# An antibody interface on the TonB C-terminal domain

An arginine at the start of a helix, just beyond a short, largely hydrophobic loop, marks this site on the C-terminal domain of *Campylobacter coli* TonB. The binder was an antibody Fv, and each mutant was built on, and compared with, the best design so far. All structures and binding outcomes were computed predictions, not measurements.

Target sequence: EFLKEIKSAIDEALIYPRQARKMRMSGEVLVEFTWTKEKKLENLKILKPSKYDFLNKSALETIRIASKKFPQYEKTFHIKIPLVYKLS

Starting design: VH: EVQLVQSGAEVKKPGSSVKVSCKASGGTFSDYAISWVRQAPGQGLEWMGVIFPRSGNTNYAQKFQGRVTITADESTSTAYMELSSLRSEDTAVYYCARARYKGSGFQALAYWGQGTLVTVSS VL: NFMLTQPHSVSESPGKTVTISCTRSSGNNDYFFFQWYQQRPGSAPTTVIYDDDKRPSGVPDRFSGSIDSSSNSASLTISGLKTEDEADYYCQSLDYSLMILVFGGGTKLTVL

The predicted pose of the binder on its target:
Amino acid sequence: EFLKEIKSAIDEALIYPRQARKMRMSGEVLVEFTWTKEKKLENLKILKPSKYDFLNKSALETIRIASKKFPQYEKTFHIKIPLVYKLS
Amino acid sequence: EVQLVQSGAEVKKPGSSVKVSCKASGGTFSDYAISWVRQAPGQGLEWMGVIFPRSGNTNYAQKFQGRVTITADESTSTAYMELSSLRSEDTAVYYCARARYKGSGFQALAYWGQGTLVTVSS
Amino acid sequence: NFMLTQPHSVSESPGKTVTISCTRSSGNNDYFFFQWYQQRPGSAPTTVIYDDDKRPSGVPDRFSGSIDSSSNSASLTISGLKTEDEADYYCQSLDYSLMILVFGGGTKLTVL
């Protein structure tokens, strides 16, 4: 399914920012974006931030990097997806 | 304990292909990225590519783009690297290496296979 | 793409301290860490430092890693050198925009 492929690309591109890992910051960032049928990433924004700017900035960058691997579809999609930052 | 066991040495002719296997044990296979790294005789380590076994997604170093194919079989906990159009310069020891962290944290390699010597000669 | 530059060789006497440098040619370090691998002749590499300065279990505390963010560089320091430390050492980092790994050219450590 489309959402499963998008989520996999996002999860694989998500890298803990250096300072967030050093300071043991964790949380969740809810992002929203449009993926057009022309393979364009549009309207990327944070709907619900975490309490840490390092994670919020990382969430946006993660979507930008992941979108390079998003498949082309015959439809335009409007997506809301959480990025979860957990320390293992 | 995590172990990576690779297939045996191979001798190949120029223009052919080679497929090296890397079987993982002692951990959850599908959650950890597998990288392939080669080392020509007397040379340094050269990263070739990575696979995320659960999704099958890959990234390759530009030098190998178009000649390398990395795959994974979750049911057998085995990753494969296939290199095509072999040349003498491809003679090397080929290593698989598993990431330290599950998910996207593939940049730190924690476990290494024993290596597979591939010799390309006429 | 960026390059990781290491000295070709370093040497030092048993009991002394050596530092091996690794300089990244470009990029900021928000998302990449430096890893260090040891390779003895005829053996597979093993990890001695990950995430800039962390040691895997079993690696002696005389191995330490550090970074200098202002110069995009990392250092592996080995104190109390032993003859068994004689090996090739590789640094490694991430190109986040391409999601690929890059190795340095390697440094041969000789313990005299």

Numbering runs sequentially along each chain, not by an antibody scheme.

## CDR-H2 and the light-chain loops

If heavy-chain F52H and light-chain M99K were introduced, predicted binding weakened greatly. The original side chains lay against target E12 and target A13 and I65, respectively, but the mutant could not be placed reliably. A charge beside that nonpolar pair may have been costly, although neither mutation was isolated.

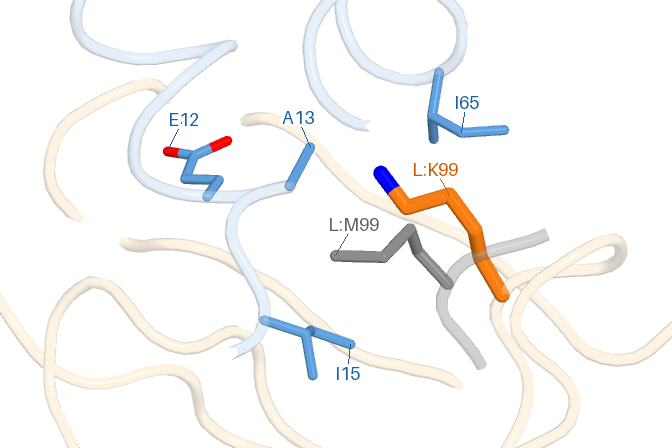
Light-chain M99K is shown with target E12, A13, I15 and I65 (old side chain gray, new orange, target blue). Throughout, dashed lines are the polar contacts of just the one model drawn; a bond that most other predictions lack is treated as absent in the text.

When light-chain N29W was introduced, predicted binding improved, and the mutation was kept. Both residues touched target R18 and hydrogen-bonded to it through their backbone. The broad indole probably offered the arginine a better packing surface.

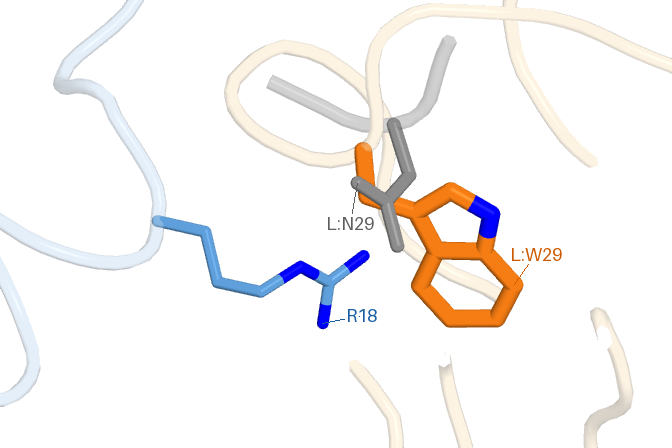
Light-chain N29W is shown with target R18.

Heavy-chain S55H with light-chain F33V was classed as strongly reducing predicted affinity. Histidine preserved the hydrogen bond to target E12 and reached target S8, whereas valine scarcely met target R18 and R21. Losing aromatic cover for these arginines may have outweighed new salt bridges to target K22.

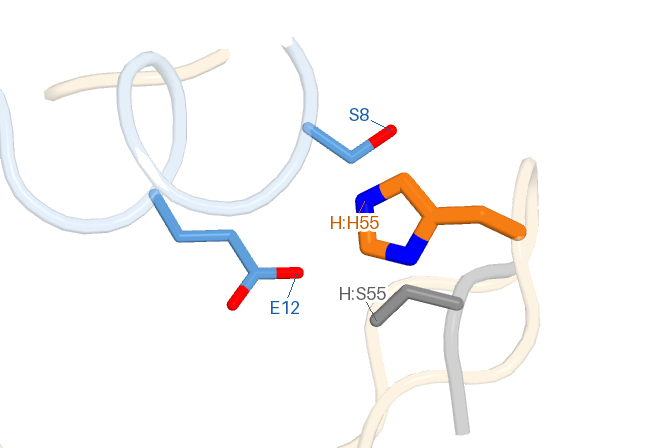
Heavy-chain S55H is shown with target S8 and E12.

If light-chain F32Y and F33Y were introduced, modelled binding improved slightly, and both were retained. Light-chain Y32 kept its backbone bond to target R18. Light-chain Y33 still covered both arginines and added hydrogen bonds to the backbone of target Y16 and R18, a plausible source of the gain.

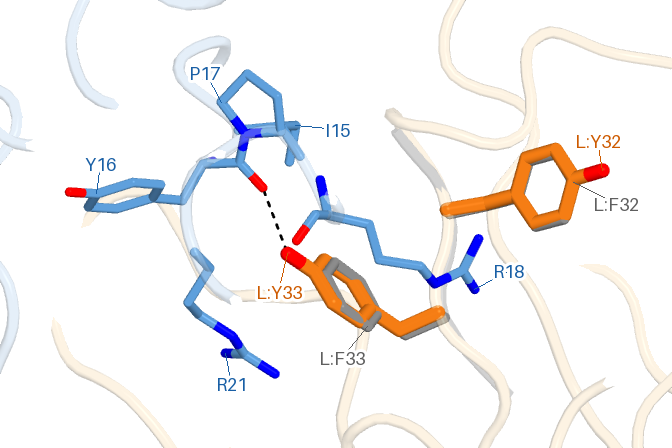
Light-chain F32Y and F33Y are shown with target Y16, R18 and R21.

## The CDR3 loops and their neighbours

When heavy-chain Q107Y was introduced, predicted binding held steady, so the best design so far stood. Glutamine had only grazed target I15, and tyrosine merely brushed target I15 and R21, suggesting a peripheral position.

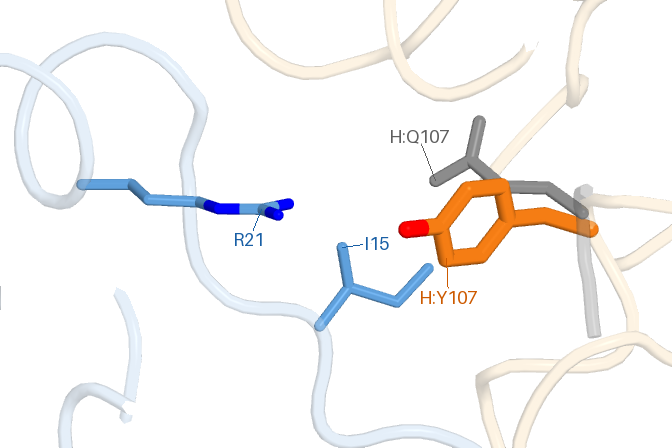
Heavy-chain Q107Y is shown with target I15 and R21.

The light-chain K54D, L94W and S97D mutant was computed to be affinity-neutral and was set aside. The aspartates formed salt bridges with target K22, R64 and K68, while tryptophan maintained contact with target I15. Repulsion between light-chain D97 and target E61, together with hydrogen bonds lost elsewhere, may have cancelled the gains.

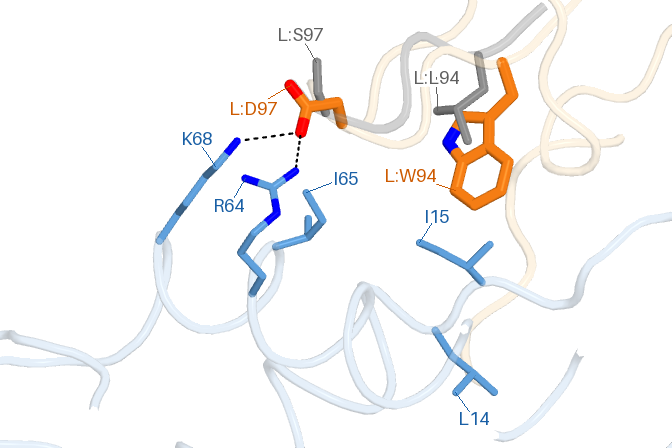
Light-chain S97D and L94W are shown with target I15, R64, I65 and K68.

If heavy-chain F52R and S55Y were combined with light-chain Y96F, predicted binding fell sharply. The original heavy-chain residues had engaged target E12, and light-chain Y96 had hydrogen-bonded to target A13 and T62. No reliable complex emerged, leaving the cause unresolved.

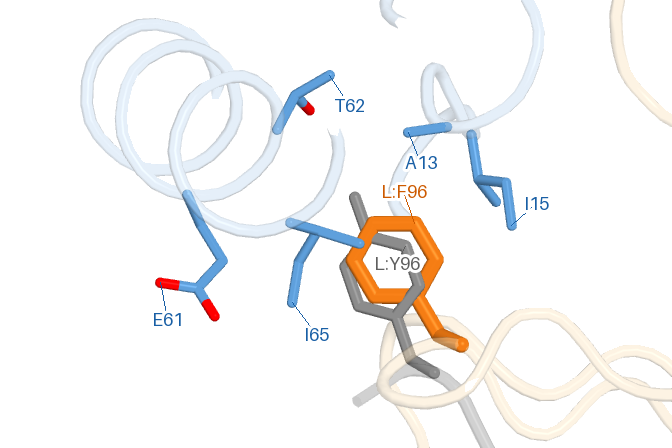
Light-chain Y96F is shown with target A13, I15, T62 and I65.

When light-chain Y31L and M99R were introduced, modelled binding declined steeply. Leucine retained target I15 and P17 but lost target S58. Arginine took over methionine's contacts with target A13 and I65, again suggesting that charge suited this patch poorly.

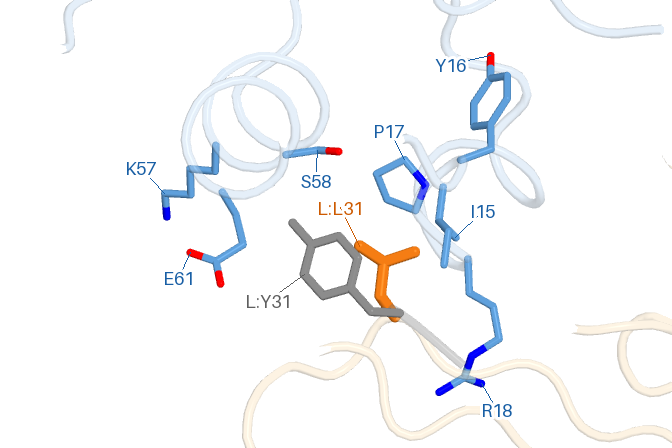
Light-chain Y31L is shown with target I15, P17 and S58.

Heavy-chain T58Y and N59E with light-chain F34W were predicted to be affinity-neutral and were not adopted. Tyrosine kept the backbone bond to target K69, and glutamate replaced a hydrogen bond to that lysine with a salt bridge, perhaps worth little more after desolvation. Tryptophan, like phenylalanine, hardly reached target R18.

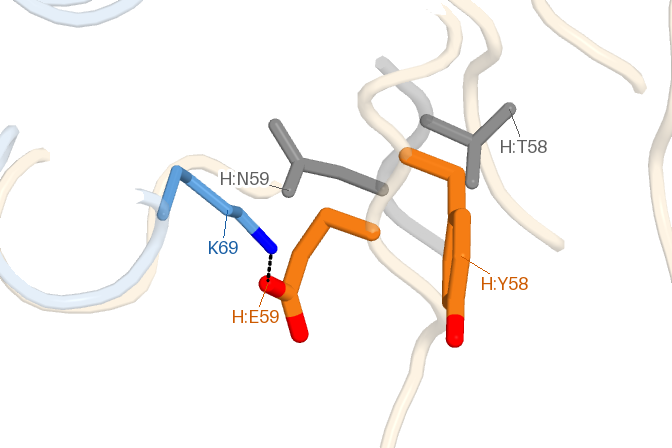
Heavy-chain T58Y and N59E are shown with target K69.

If heavy-chain Q107Y was combined with light-chain L94N and L98D, predicted binding improved slightly, and all three were carried forward. The new residues only skimmed target R21, I15 and K68, respectively. Elsewhere, heavy-chain S104 gained a backbone bond to target D11, and light-chain Y96 lost its bond to target A13. These contacts did not clearly explain the gain.

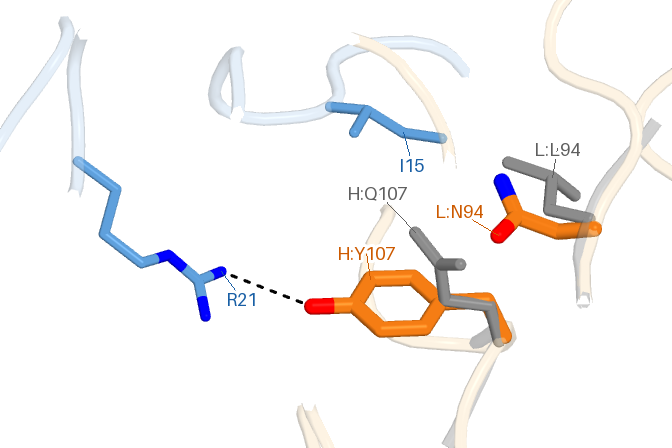
Light-chain L94N and heavy-chain Q107Y are shown with target I15 and R21.

## Around the target loop

When heavy-chain S104R and light-chain D30Q and F34E were introduced, predicted binding declined. Serine had fitted against target E12, L14 and I15 and bonded to the backbone of target D11 and L14. Arginine kept only the packing on target L14 and reached the backbone of target V84, so it may have been too large. Glutamine added contacts with target Q19 and F54, while glutamate found no stable partner.

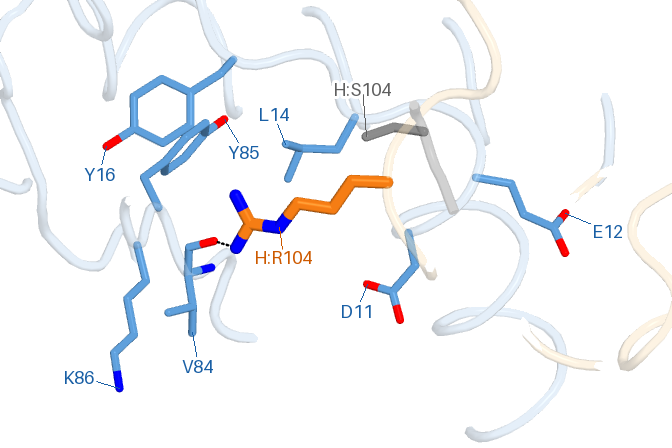
Heavy-chain S104R is shown with target D11, E12, L14 and V84.

Light-chain D30P with Y96F was computed to be affinity-reducing. Proline preserved the backbone bond to target R18, but neighbouring light-chain W29 lost its hold on that arginine. Phenylalanine packed as before without the hydrogen bond to target T62. Either loss could have contributed.

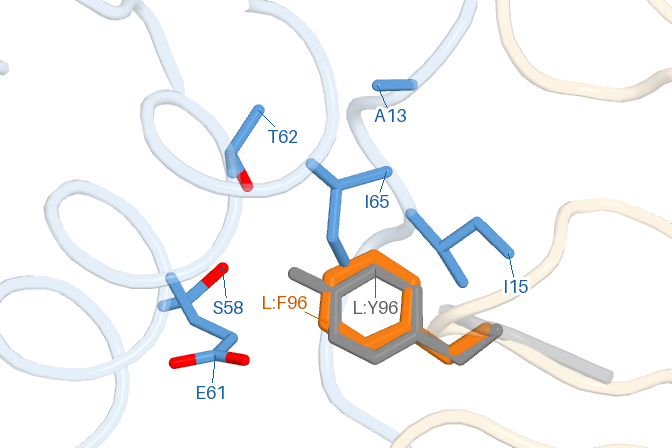
Light-chain Y96F is shown with target I15, E61, T62 and I65.

If heavy-chain G103Y and light-chain Y31L and N94Y were introduced, modelled binding weakened. The new tyrosines rested against target D11 and I15, but leucine gave up target S58, and light-chain W29 no longer packed against target R18. The added bulk may have displaced more useful contacts.

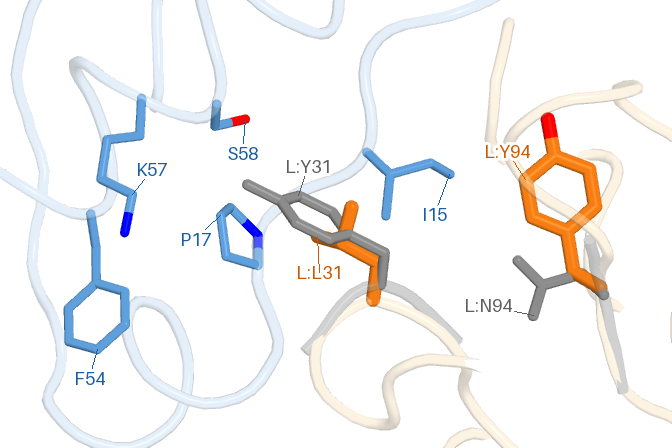
Light-chain Y31L and N94Y are shown with target I15, P17 and S58.

## The light-chain aromatic positions

When heavy-chain Y107T and light-chain N28D and W29Y were introduced, predicted binding changed little, and none was kept. Threonine stayed marginal and aspartate made no lasting contact. Tyrosine reproduced tryptophan's contacts with target R18, suggesting that either ring could serve.

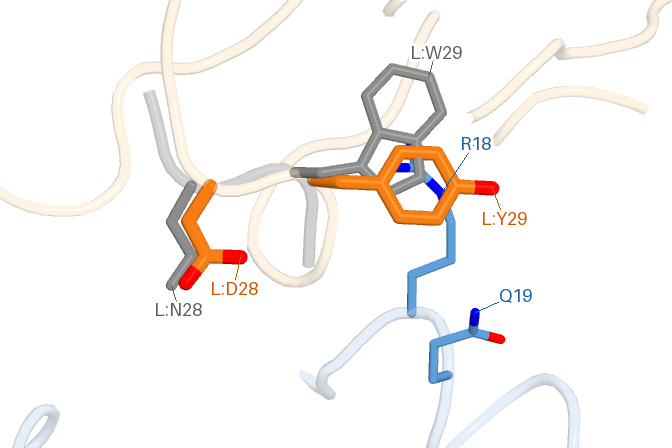
Light-chain W29Y and N28D are shown with target R18 and Q19.

Light-chain Y96R was predicted to be affinity-neutral and was not retained. Arginine preserved the packing against target I15, E61 and I65 and the bond to target T62, adding one to the backbone of target S58. Its long stem and polar tip apparently stood in for tyrosine.

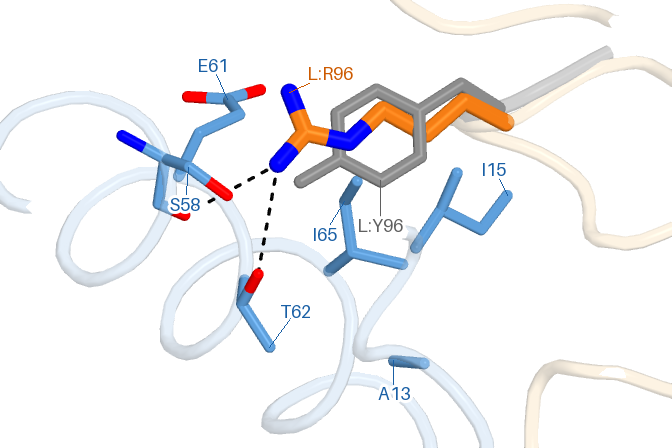
Light-chain Y96R is shown with target I15, S58, E61, T62 and I65.

If light-chain Y33Q and Y96F were introduced, computed binding stayed about the same, leaving the best design so far unchanged. Glutamine largely released target Y16, R18 and R21, and phenylalanine held only target I15. New salt bridges from light-chain D52 and D53 to target K22 may have compensated.

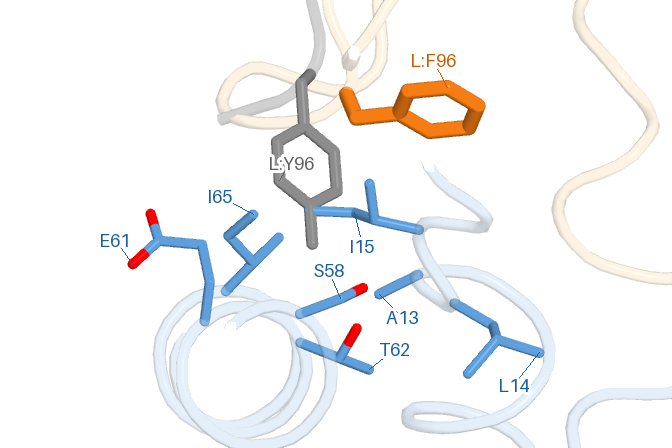
Light-chain Y96F is shown with target I15, E61, T62 and I65.

When heavy-chain F52Y and light-chain W29N and Y31L were introduced, predicted binding held steady, and the mutant was set aside. Tyrosine still lay against target E12, asparagine lost target R18, and leucine traded target S58 for target I15 and E61. New contacts from heavy-chain F106 and Y107 to target A13, I15 and Y16 may have offset the losses.

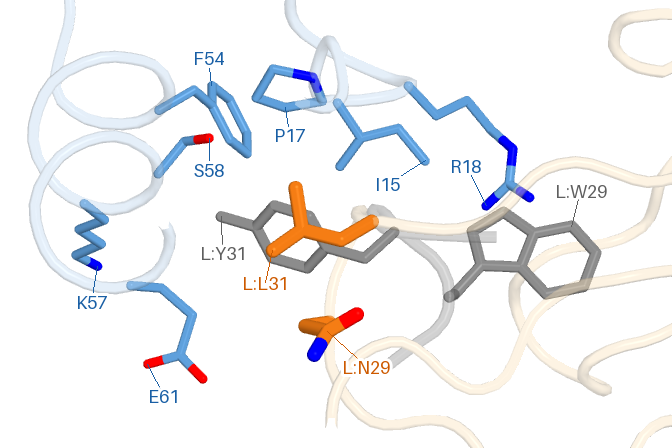
Light-chain Y31L and W29N are shown with target I15, P17, R18 and E61.

## The interface as a whole

The best design overall carried heavy-chain Q107Y and light-chain N29W, F32Y, F33Y, L94N and L98D. It was predicted to bind far better than the start, through a confidently modelled interface.

Final design: VH: EVQLVQSGAEVKKPGSSVKVSCKASGGTFSDYAISWVRQAPGQGLEWMGVIFPRSGNTNYAQKFQGRVTITADESTSTAYMELSSLRSEDTAVYYCARARYKGSGFYALAYWGQGTLVTVSS VL: NFMLTQPHSVSESPGKTVTISCTRSSGNWDYYYFQWYQQRPGSAPTTVIYDDDKRPSGVPDRFSGSIDSSSNSASLTISGLKTEDEADYYCQSNDYSDMILVFGGGTKLTVL

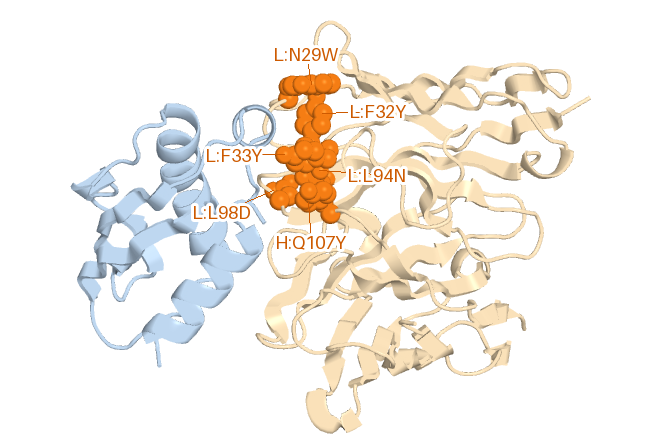
The final complex is shown with the target pale blue, the binder pale orange and side chains differing from the start as orange spheres.

The predictions favored aromatic and acidic residues around target R18 and R21. Light-chain W29 and Y33 supplied rings, light-chain D51 and D52 supplied salt bridges, and the CDR-L1 backbone supplied hydrogen bonds. Only light-chain N29W showed a benefit in isolation, and either ring could be lost in certain neutral combinations.

Around target E12, the preferred design used an aromatic at heavy-chain 52, hydrogen-bonding side chains at heavy-chain 55 and 57, and a small polar residue at heavy-chain 104. Near target I65, it used hydrophobic light-chain M99 and a large, polar-tipped residue, tyrosine or equally arginine, at light-chain 96. Light-chain Y31 covered target P17, and leucine there was tolerated in only one combination.

The predictions argued against positive charge at light-chain 99, histidine or arginine at heavy-chain 52, bulk at heavy-chain 55, 103 or 104, proline at light-chain 30 and valine at light-chain 33, although each warning came from combined mutations. Mutants with extra salt bridges to the surrounding target lysines brought no net predicted gain.